Varying a minibinder against holo-[acyl-carrier-protein] synthase

The target was holo-[acyl-carrier-protein] synthase.

Target sequence: MSVRGLGIDVVDVPAFAVQLTEPGSGFVAGTFTAGEQAASQAGPGTPALAYAARFAAKEAFVKAWSVGRLGRAPQLGELDLREVELVSDPWSRPSLVLHGQVRDAVREALGPDVAIHVSLSHDGPAAVAVVLLETPD

Starting binder sequence: SRYIDEPIRVDVLDEDGEVHVLEFEKAFEVPVSGLTPEEREELMREAAEAGREAAERAKELVREEKARRR

Backbone model:
């Protein structure tokens, strides 16, 4: 396996909670899939923490992808983050699923067998995500 | 061998509603190849710990900066 990128992101949960409730912003609907919204509302802990962890994971993925492109920054705010979906298995272990244009771009650049590893944690007001991209040798 | 060095970025909201964006260099090296499953798990854990530490330092730096401006 070869490492193709590593990304780390940190979200301040209290500040993020304010953003989630901004009237008329469309932020939640524009950033999270319906499945992510349902999981964030139904899971343990507060919805704000659950959303913040998912946002951190999406941003960590974007950073990992940007590092692999060497010298080319991604267009922030133009990427459809709903195409970078966080899902959980029955034991609450997170994984990232790519959709649409993001999936197609990653498959074109790295091939169909890219492995995406994600880790989530939090401590106090911070949600932290790490994403590692690997490909077969 | 090559190494990947990913900066940690932390956004800190101050009492005036201003957002401070701080970047921290990671303190560990990531080889581009040869990770075992155990090394990958350790890397992911170490990166998460570095992120939490950067978040705490970011809050301290913002407080110190504001104290100097008084």
């Amino acid at each position: 396996m070869s490492v193709r990128g590593l990304g780390i992101d940190v979200v301040d949960v209290p500040a993020f909670a304010v953003q989630l409730t901004e009237p008329g912003s469309g932020f939640v609907a524009g950033t999270f899939t319906a499945g992510e919204q349902a999981a964030s509302q139904a899971g343990p802990g507060t919805p704000a923490l659950a959303y913040a962890a998912r946002f951190a994971a999406k941003e960590a993925f974007v950073k990992a992808w940007s590092v692999g492109r060497l010298g080319r920054a991604p267009q922030l705010g133009e990427l459809d983050l709903r195409e970078v979906e966080l899902v959980s298995d029955p034991w609450s272990r997170p994984s990232l699923v790519l959709h649409g244009q993001v999936r197609d771009a990653v498959r074109e650049a790295l091939g169909p067998d890219v492995a995406i590893h994600v880790s989530l944690s939090h401590d106090g007001p911070a949600a932290v995500a790490v994403v590692l991209l690997e490909t077969p040798d | 061998s090559r190494y990947i060095d990913e900066p940690i970025r932390v956004d800190v909201l101050d009492e005036d509603g201003e957002v401070h964006v701080l970047e921290f260099e990671k303190a560990f090296e990531v080889p581009v190849s040869g990770l075992t499953p155990e090394e990958r798990e350790e890397l992911m854990r170490e990166a998460a710990e570095a992120g939490r530490e950067a978040a705490e330092r970011a809050k301290e730096l913002v407080r110190e900066e504001k104290a100097r401006r008084r």

Nothing was tested at the bench, so all structures and effects on binding described here are a model's predictions.

The first variant carried M44->T in the binder's helix, and it was predicted to bind far worse than the starting design. The methionine had lain across target strand residues H117, V118, S119 and V130, whereas the threonine variant could not be placed on the target with any certainty. A short, polar side chain probably could not cover that patch. The starting design remained the parent, the design on which the next mutation was made.

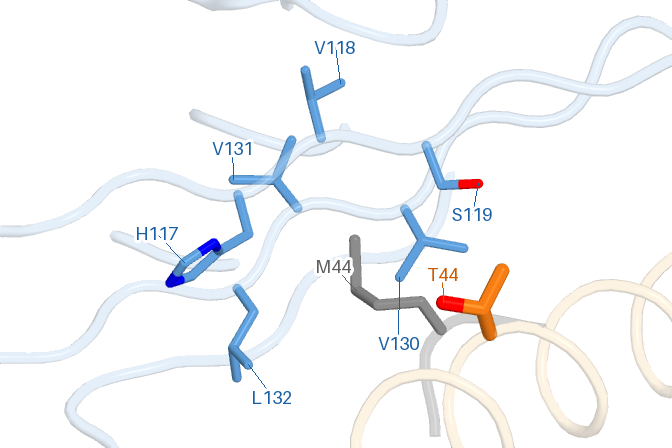
M44->T laid onto the parent's pose near target H117, S119 and V130, with the old side chain gray, the new one orange and target residues blue. Each close-up shows one of several predicted models, with close polar atoms joined by dashes; the text follows the consensus of the predictions, so the two can differ.

With D11->M, in the binder's first strand, the modelled interface improved. The aspartate had only grazed target D12, and the methionine brushed both D12 and A15. Elsewhere, binder L35 gained a backbone hydrogen bond with target M1, while binder R40 and M44 settled against target E134 and L132, respectively. Removing a negative charge beside a target aspartate may have helped, as may the added nonpolar surface. This variant became the parent.

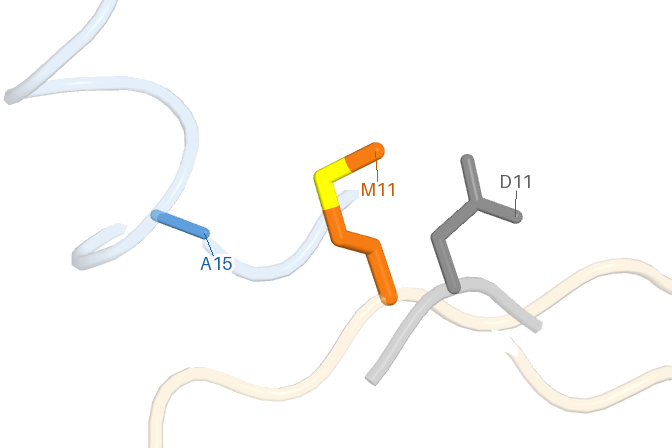
D11->M beside target A15.

E6->A, in the same strand, was also predicted to bind better and was carried forward. The glutamate had contacted target G7 and I8 and hydrogen-bonded to the I8 backbone; the alanine rested against target L6 instead. Binder I4 moved from target L6 to V67, and binder P7 picked up target K63 and V67, although the contacts just gained by binder L35 and R40 disappeared. A small, uncharged residue plausibly let the strand sit more comfortably along this nonpolar stretch.

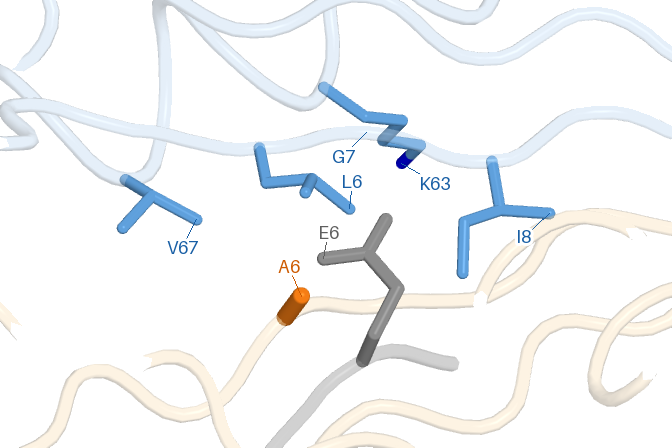
E6->A with target L6, G7, I8, K63 and V67.

M44->W left predicted binding about the same and was not kept. Tryptophan covered the same target residues as methionine: H117, V118, S119, V130 and L132. Set beside the threonine result, this suggested that the patch needed a large hydrophobic side chain but was flexible about its shape. Binder R40 lost its hydrogen bond to target H117 and its salt bridge with target E134, while the backbone of binder L35 gained a hydrogen bond to that glutamate.

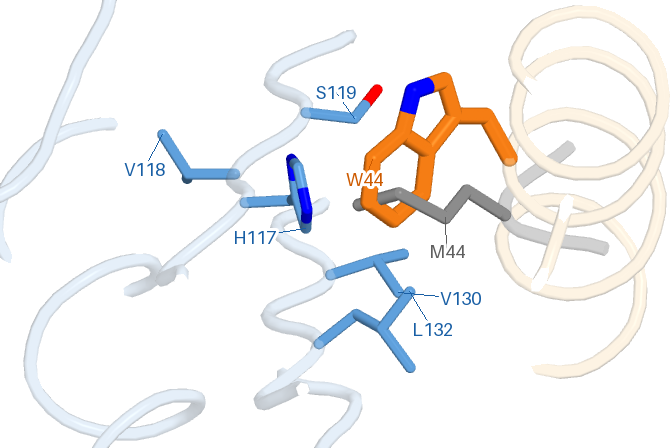
M44->W against target H117, V118, S119, V130 and L132.

The mutation L13->F, in the binder's first strand, made the modelled interface deteriorate sharply and was dropped. Phenylalanine still touched target A15, as leucine had, but binder M11 lost its contact with target F16 and binder P7 lost target K63. The bulkier ring may have disturbed how the strand lay, though these changes hardly accounted for so large an effect.

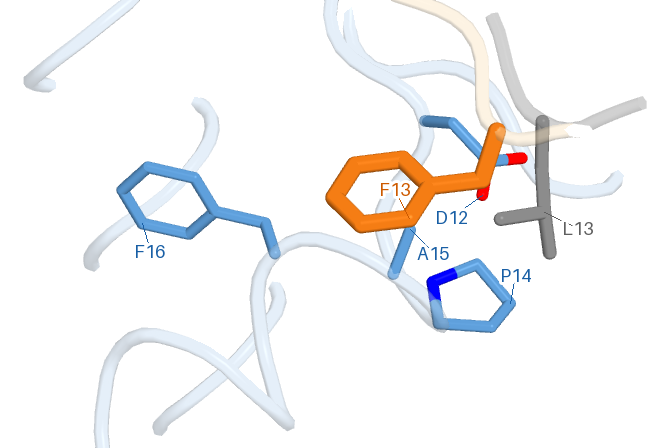
L13->F near target D12, P14, A15 and F16.

L13->I was predicted to bind worse than the parent, so leucine stayed. Isoleucine kept the contact with target A15 and even added target D12, leaving no obvious explanation in the contacts. Since both an aromatic ring and an isomer of leucine fell short, shape seemed to matter here beyond simple hydrophobicity.

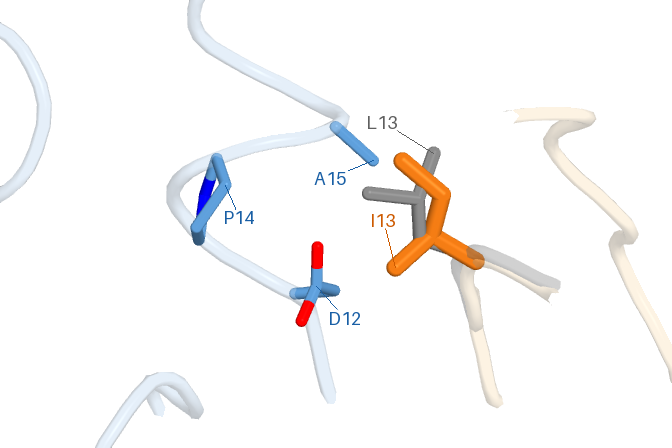
L13->I near target D12, P14 and A15.

Shortening a first-strand side chain with I8->V made little difference to the modelled interface, and the parent was retained. Both residues sat against the target's own I8. Binder A55 gained a contact with target V10, and binder I4 lost its contact with target V67. Valine apparently supplied enough nonpolar surface despite being a carbon smaller.

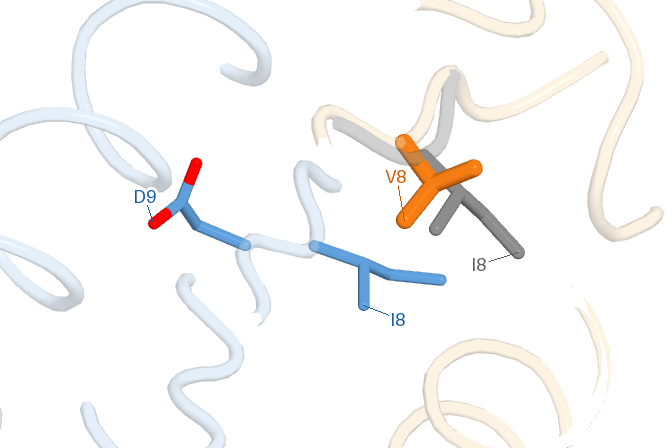
Binder I8->V beside target I8 and D9.

The loop mutation P31->M was predicted to bind far worse and was discarded. Proline had made only glancing contact with target V3, and methionine found no consistent partner on the target. Binder I4 lost target V67, but that had also happened harmlessly with I8->V. The contacts therefore explained little; perhaps proline's rigid ring held the binder's loop in a useful conformation.

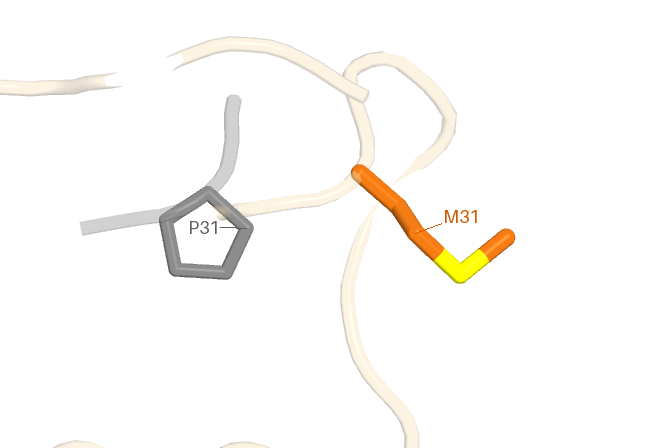
P31->M with the parent laid onto the variant's pose and no target residue close enough to be drawn.

With G34->W, further along that loop, the modelled interface deteriorated, and glycine was retained. Glycine had formed a backbone-to-backbone hydrogen bond with target M1, whereas tryptophan simply leaned against that residue. Glycine can adopt backbone angles that are difficult for other amino acids, and the hydrogen bond may have depended on that freedom.

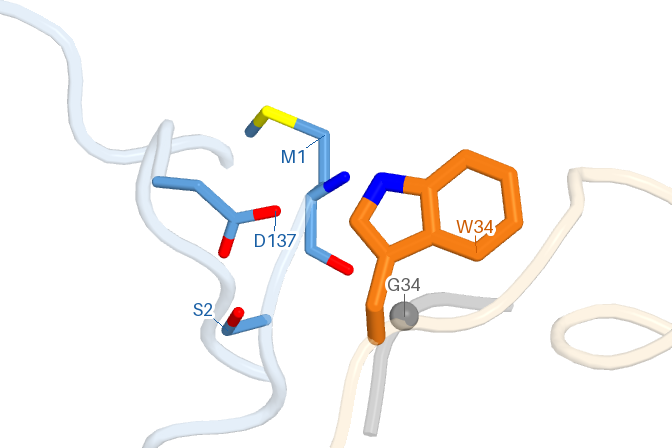
G34->W with target M1, S2 and D137.

R9->W, in the binder's first strand, was predicted to bind about as well as the parent and was not adopted. Arginine had contacted target D9 and E59, forming a salt bridge with D9; tryptophan lay against target K63 instead. The salt bridge from binder E23 to target K63 vanished, as did the contacts of binder I4 with target V67 and binder M11 with target F16. Both residues, however, made backbone hydrogen bonds with target I8 and V10, suggesting that strand pairing mattered more here than charge.

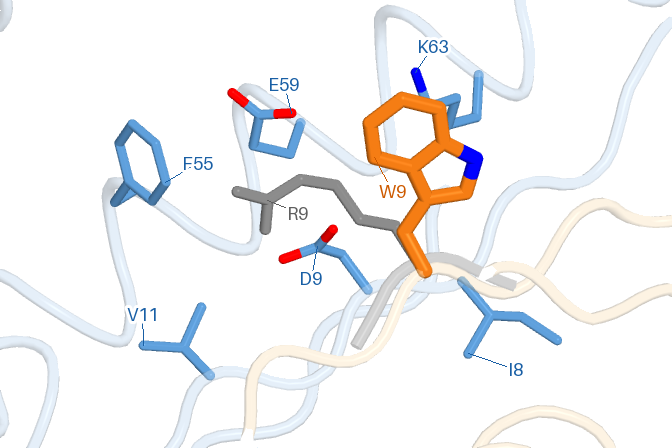
R9->W among target I8, D9, E59 and K63.

The variant with I8->Y was predicted to bind worse and was set aside. Tyrosine still met target I8, but along the same strand binder R9 lost target E59 and binder M11 lost target F16. Given that valine had been tolerated, the likely trouble was fitting a large ring with a polar tip into a site suited to compact aliphatic residues.

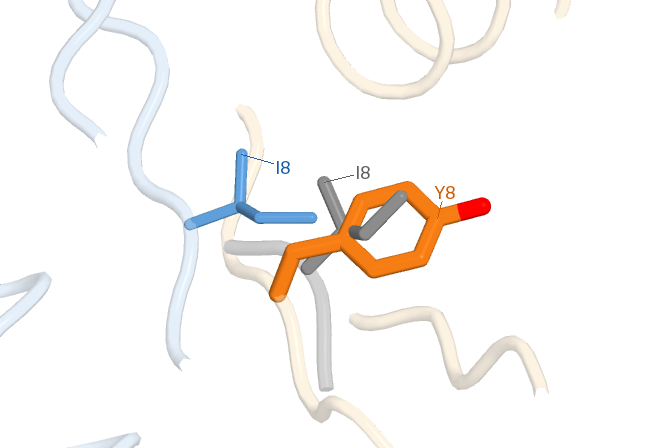
Binder I8->Y beside target I8.

A55->Y, in the binder's helix, improved the modelled interface. Alanine had scarcely reached target V10. Tyrosine extended over target V10, D12, P125 and A126 and hydrogen-bonded to D12, while binder R9 gained a contact with target K63. The ring appeared to fill unused space and bring its hydroxyl to a carboxylate partner. This variant became the parent, now carrying E6->A/D11->M/A55->Y.

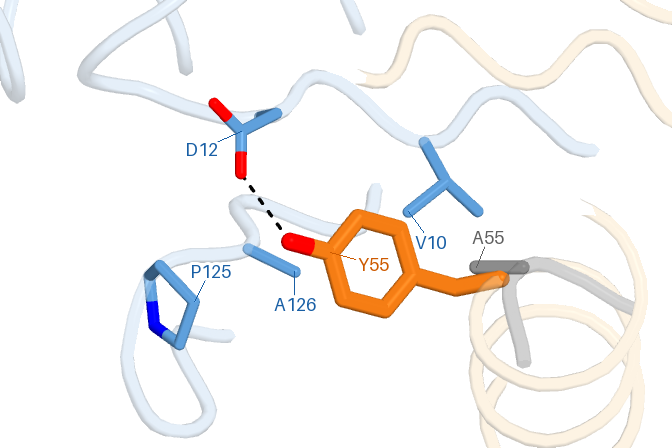
A55->Y with target V10, D12, P125 and A126.

After R40->S, also in the helix, the modelled interface deteriorated, so arginine stayed. It had rested against target H117 and L132, with a hydrogen bond to H117 and a salt bridge to target E134. Serine offered only a hydrogen bond to E134. Binder L43 also lost target L132, and binder R2 and P7 lost their hydrogen bonds to the target backbone. New contacts from binder V30 and L35 evidently did not make up for this, and serine was probably too small to cover the site.

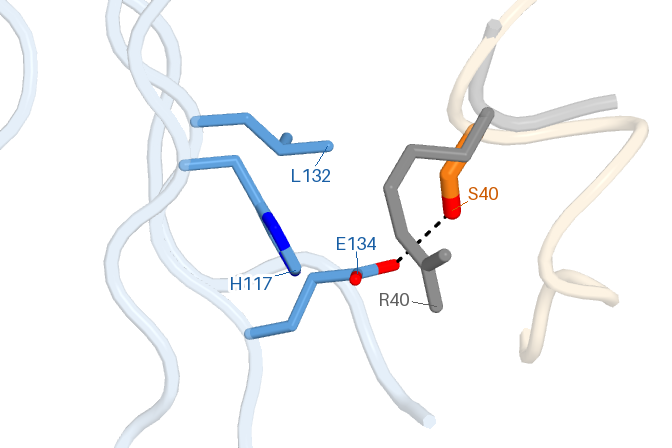
R40->S near target H117, L132 and E134.

F28->Y, in the binder's second strand, produced no clear change in predicted binding and was not kept. Phenylalanine had touched target L6 and I8, while tyrosine touched only L6, and binder L43 slipped away from target L132. The added hydroxyl found no hydrogen-bonding partner on the target, and either ring seemed adequate for this nonpolar surface.

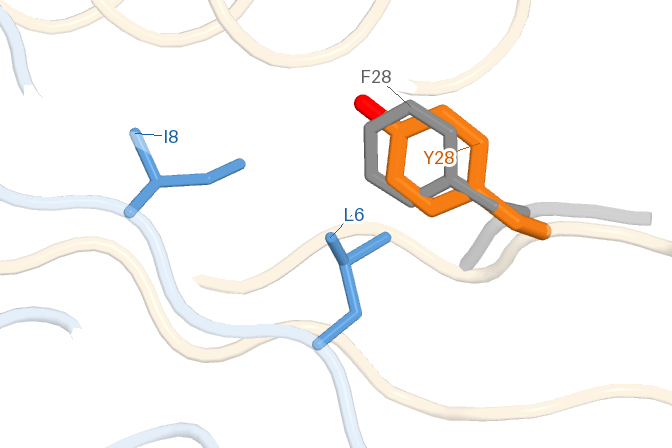
F28->Y beside target L6 and I8.

With the helix mutation R52->V, the modelled interface held roughly level, and the parent stood. Arginine and valine both contacted target D123. Although arginine beside aspartate suggests a salt bridge, the parent showed none there, which may be why the positive charge was dispensable.

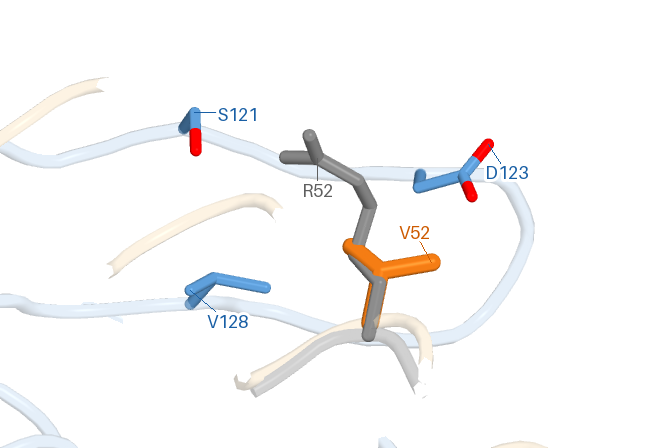
R52->V near target S121, D123 and V128.

M11->I was predicted to bind far worse, and methionine was retained. In the parent, methionine reached target V11, A15 and F16; isoleucine reached only V11, though the backbone hydrogen bonds with target V10 and D12 survived. Binder R2 and P7 lost their hydrogen bonds to the target backbone, while binder V32 gained one. Methionine's long, flexible chain probably reached the target helix in a way that a residue branched close to the backbone could not. Losing target F16 was unlikely to be the whole cause, since R9->W had tolerated that.

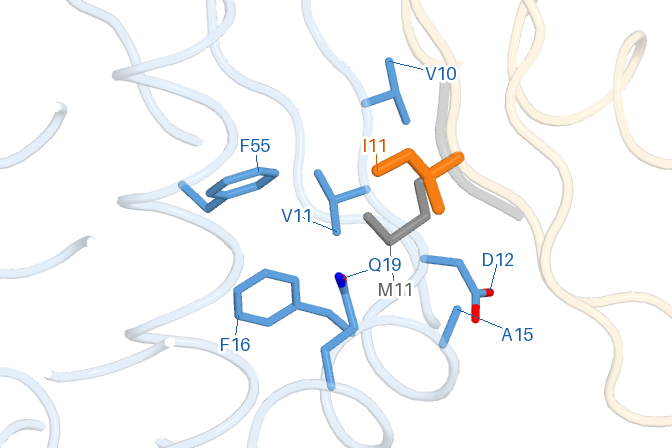
M11->I among target V10, V11, D12, A15 and F16.

Removing a hydroxyl with Y55->F made the modelled interface deteriorate, so tyrosine stayed. Phenylalanine covered the same target residues, V10, D12, P125 and A126, but could not make the side-chain hydrogen bond to D12. Other contacts shifted too: the backbone of binder L13 gained a hydrogen bond to target D12, and binder R2 and P7 again lost theirs to the target backbone. The comparison suggested that the hydroxyl supplied part of tyrosine's advantage.

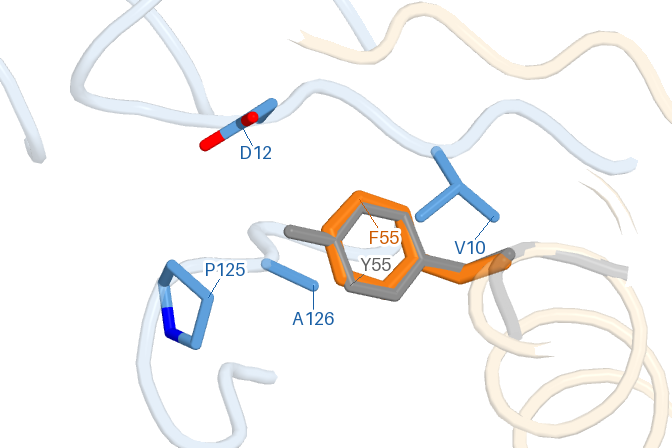
Y55->F with target V10, D12, P125 and A126.

R40->H was predicted to bind much like the parent and was not carried forward. Histidine remained against target H117 and L132 but gave up the hydrogen bond to H117 and the salt bridge with target E134. Serine had lost that packing and fared worse despite bonding to E134, so covering H117 and L132 looked like the main job of this position.

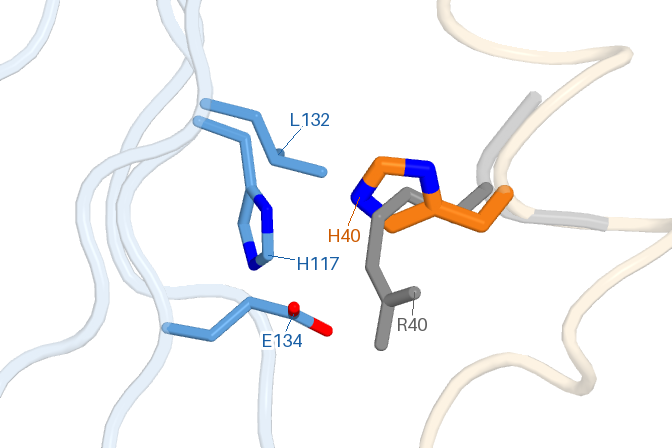
R40->H near target H117, L132 and E134.

I8->V, now made in the parent containing Y55, again left the modelled interface essentially unchanged and was not kept. Valine contacted target I8 just as isoleucine did, supporting the idea that either compact hydrophobic residue suited the site.

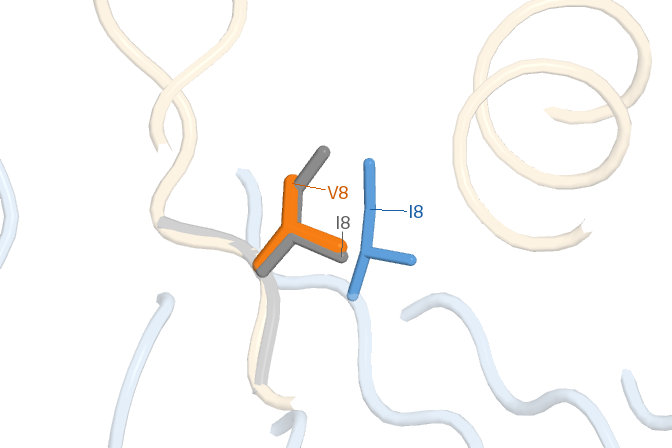
Binder I8->V against target I8.

The best design overall carried E6->A/D11->M/A55->Y. It was predicted to bind far better than the starting design, and its interface was modelled with confidence.

Final binder sequence: SRYIDAPIRVMVLDEDGEVHVLEFEKAFEVPVSGLTPEEREELMREAAEAGREAYERAKELVREEKARRR

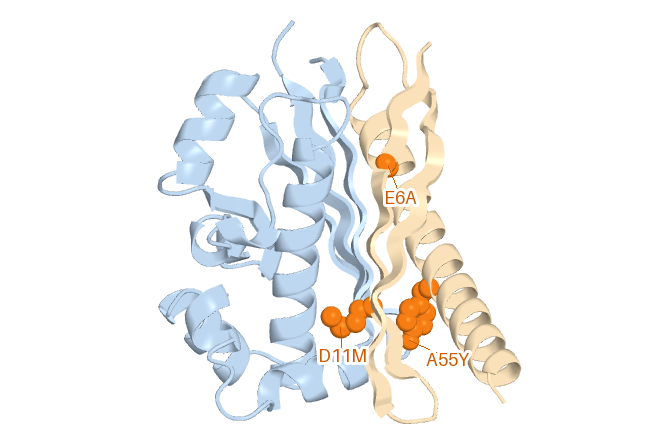
The whole final complex, with the target pale blue, the binder pale orange and the side chains changed by E6->A/D11->M/A55->Y shown as orange spheres.

For this target, the predictions favored a binder strand paired with target I8, V10 and D12 through the backbones of binder positions 7, 9 and 11. Along that strand, they preferred alanine to glutamate at 6, a compact isoleucine or valine at 8, methionine at 11 to reach target V11, A15 and F16, and leucine at 13 beside target A15. On the binder's helix, they favored arginine or histidine at 40 to cover target H117 and L132, a large hydrophobic residue at 44 for the patch around target V130, and tyrosine at 55 to lie against target P125 and A126 while hydrogen-bonding to target D12.

Binder positions 9, 28 and 52 each tolerated the substitution tried. The changes to avoid, according to the predictions, were small polar residues at binder positions 40 and 44, aromatic rings at 8 and 13, isoleucine at 11 or 13, aspartate at 11, and loss of the hydroxyl at 55. They also favored leaving P31 and G34 in the binder's loop, where larger hydrophobic replacements made the modelled interface deteriorate.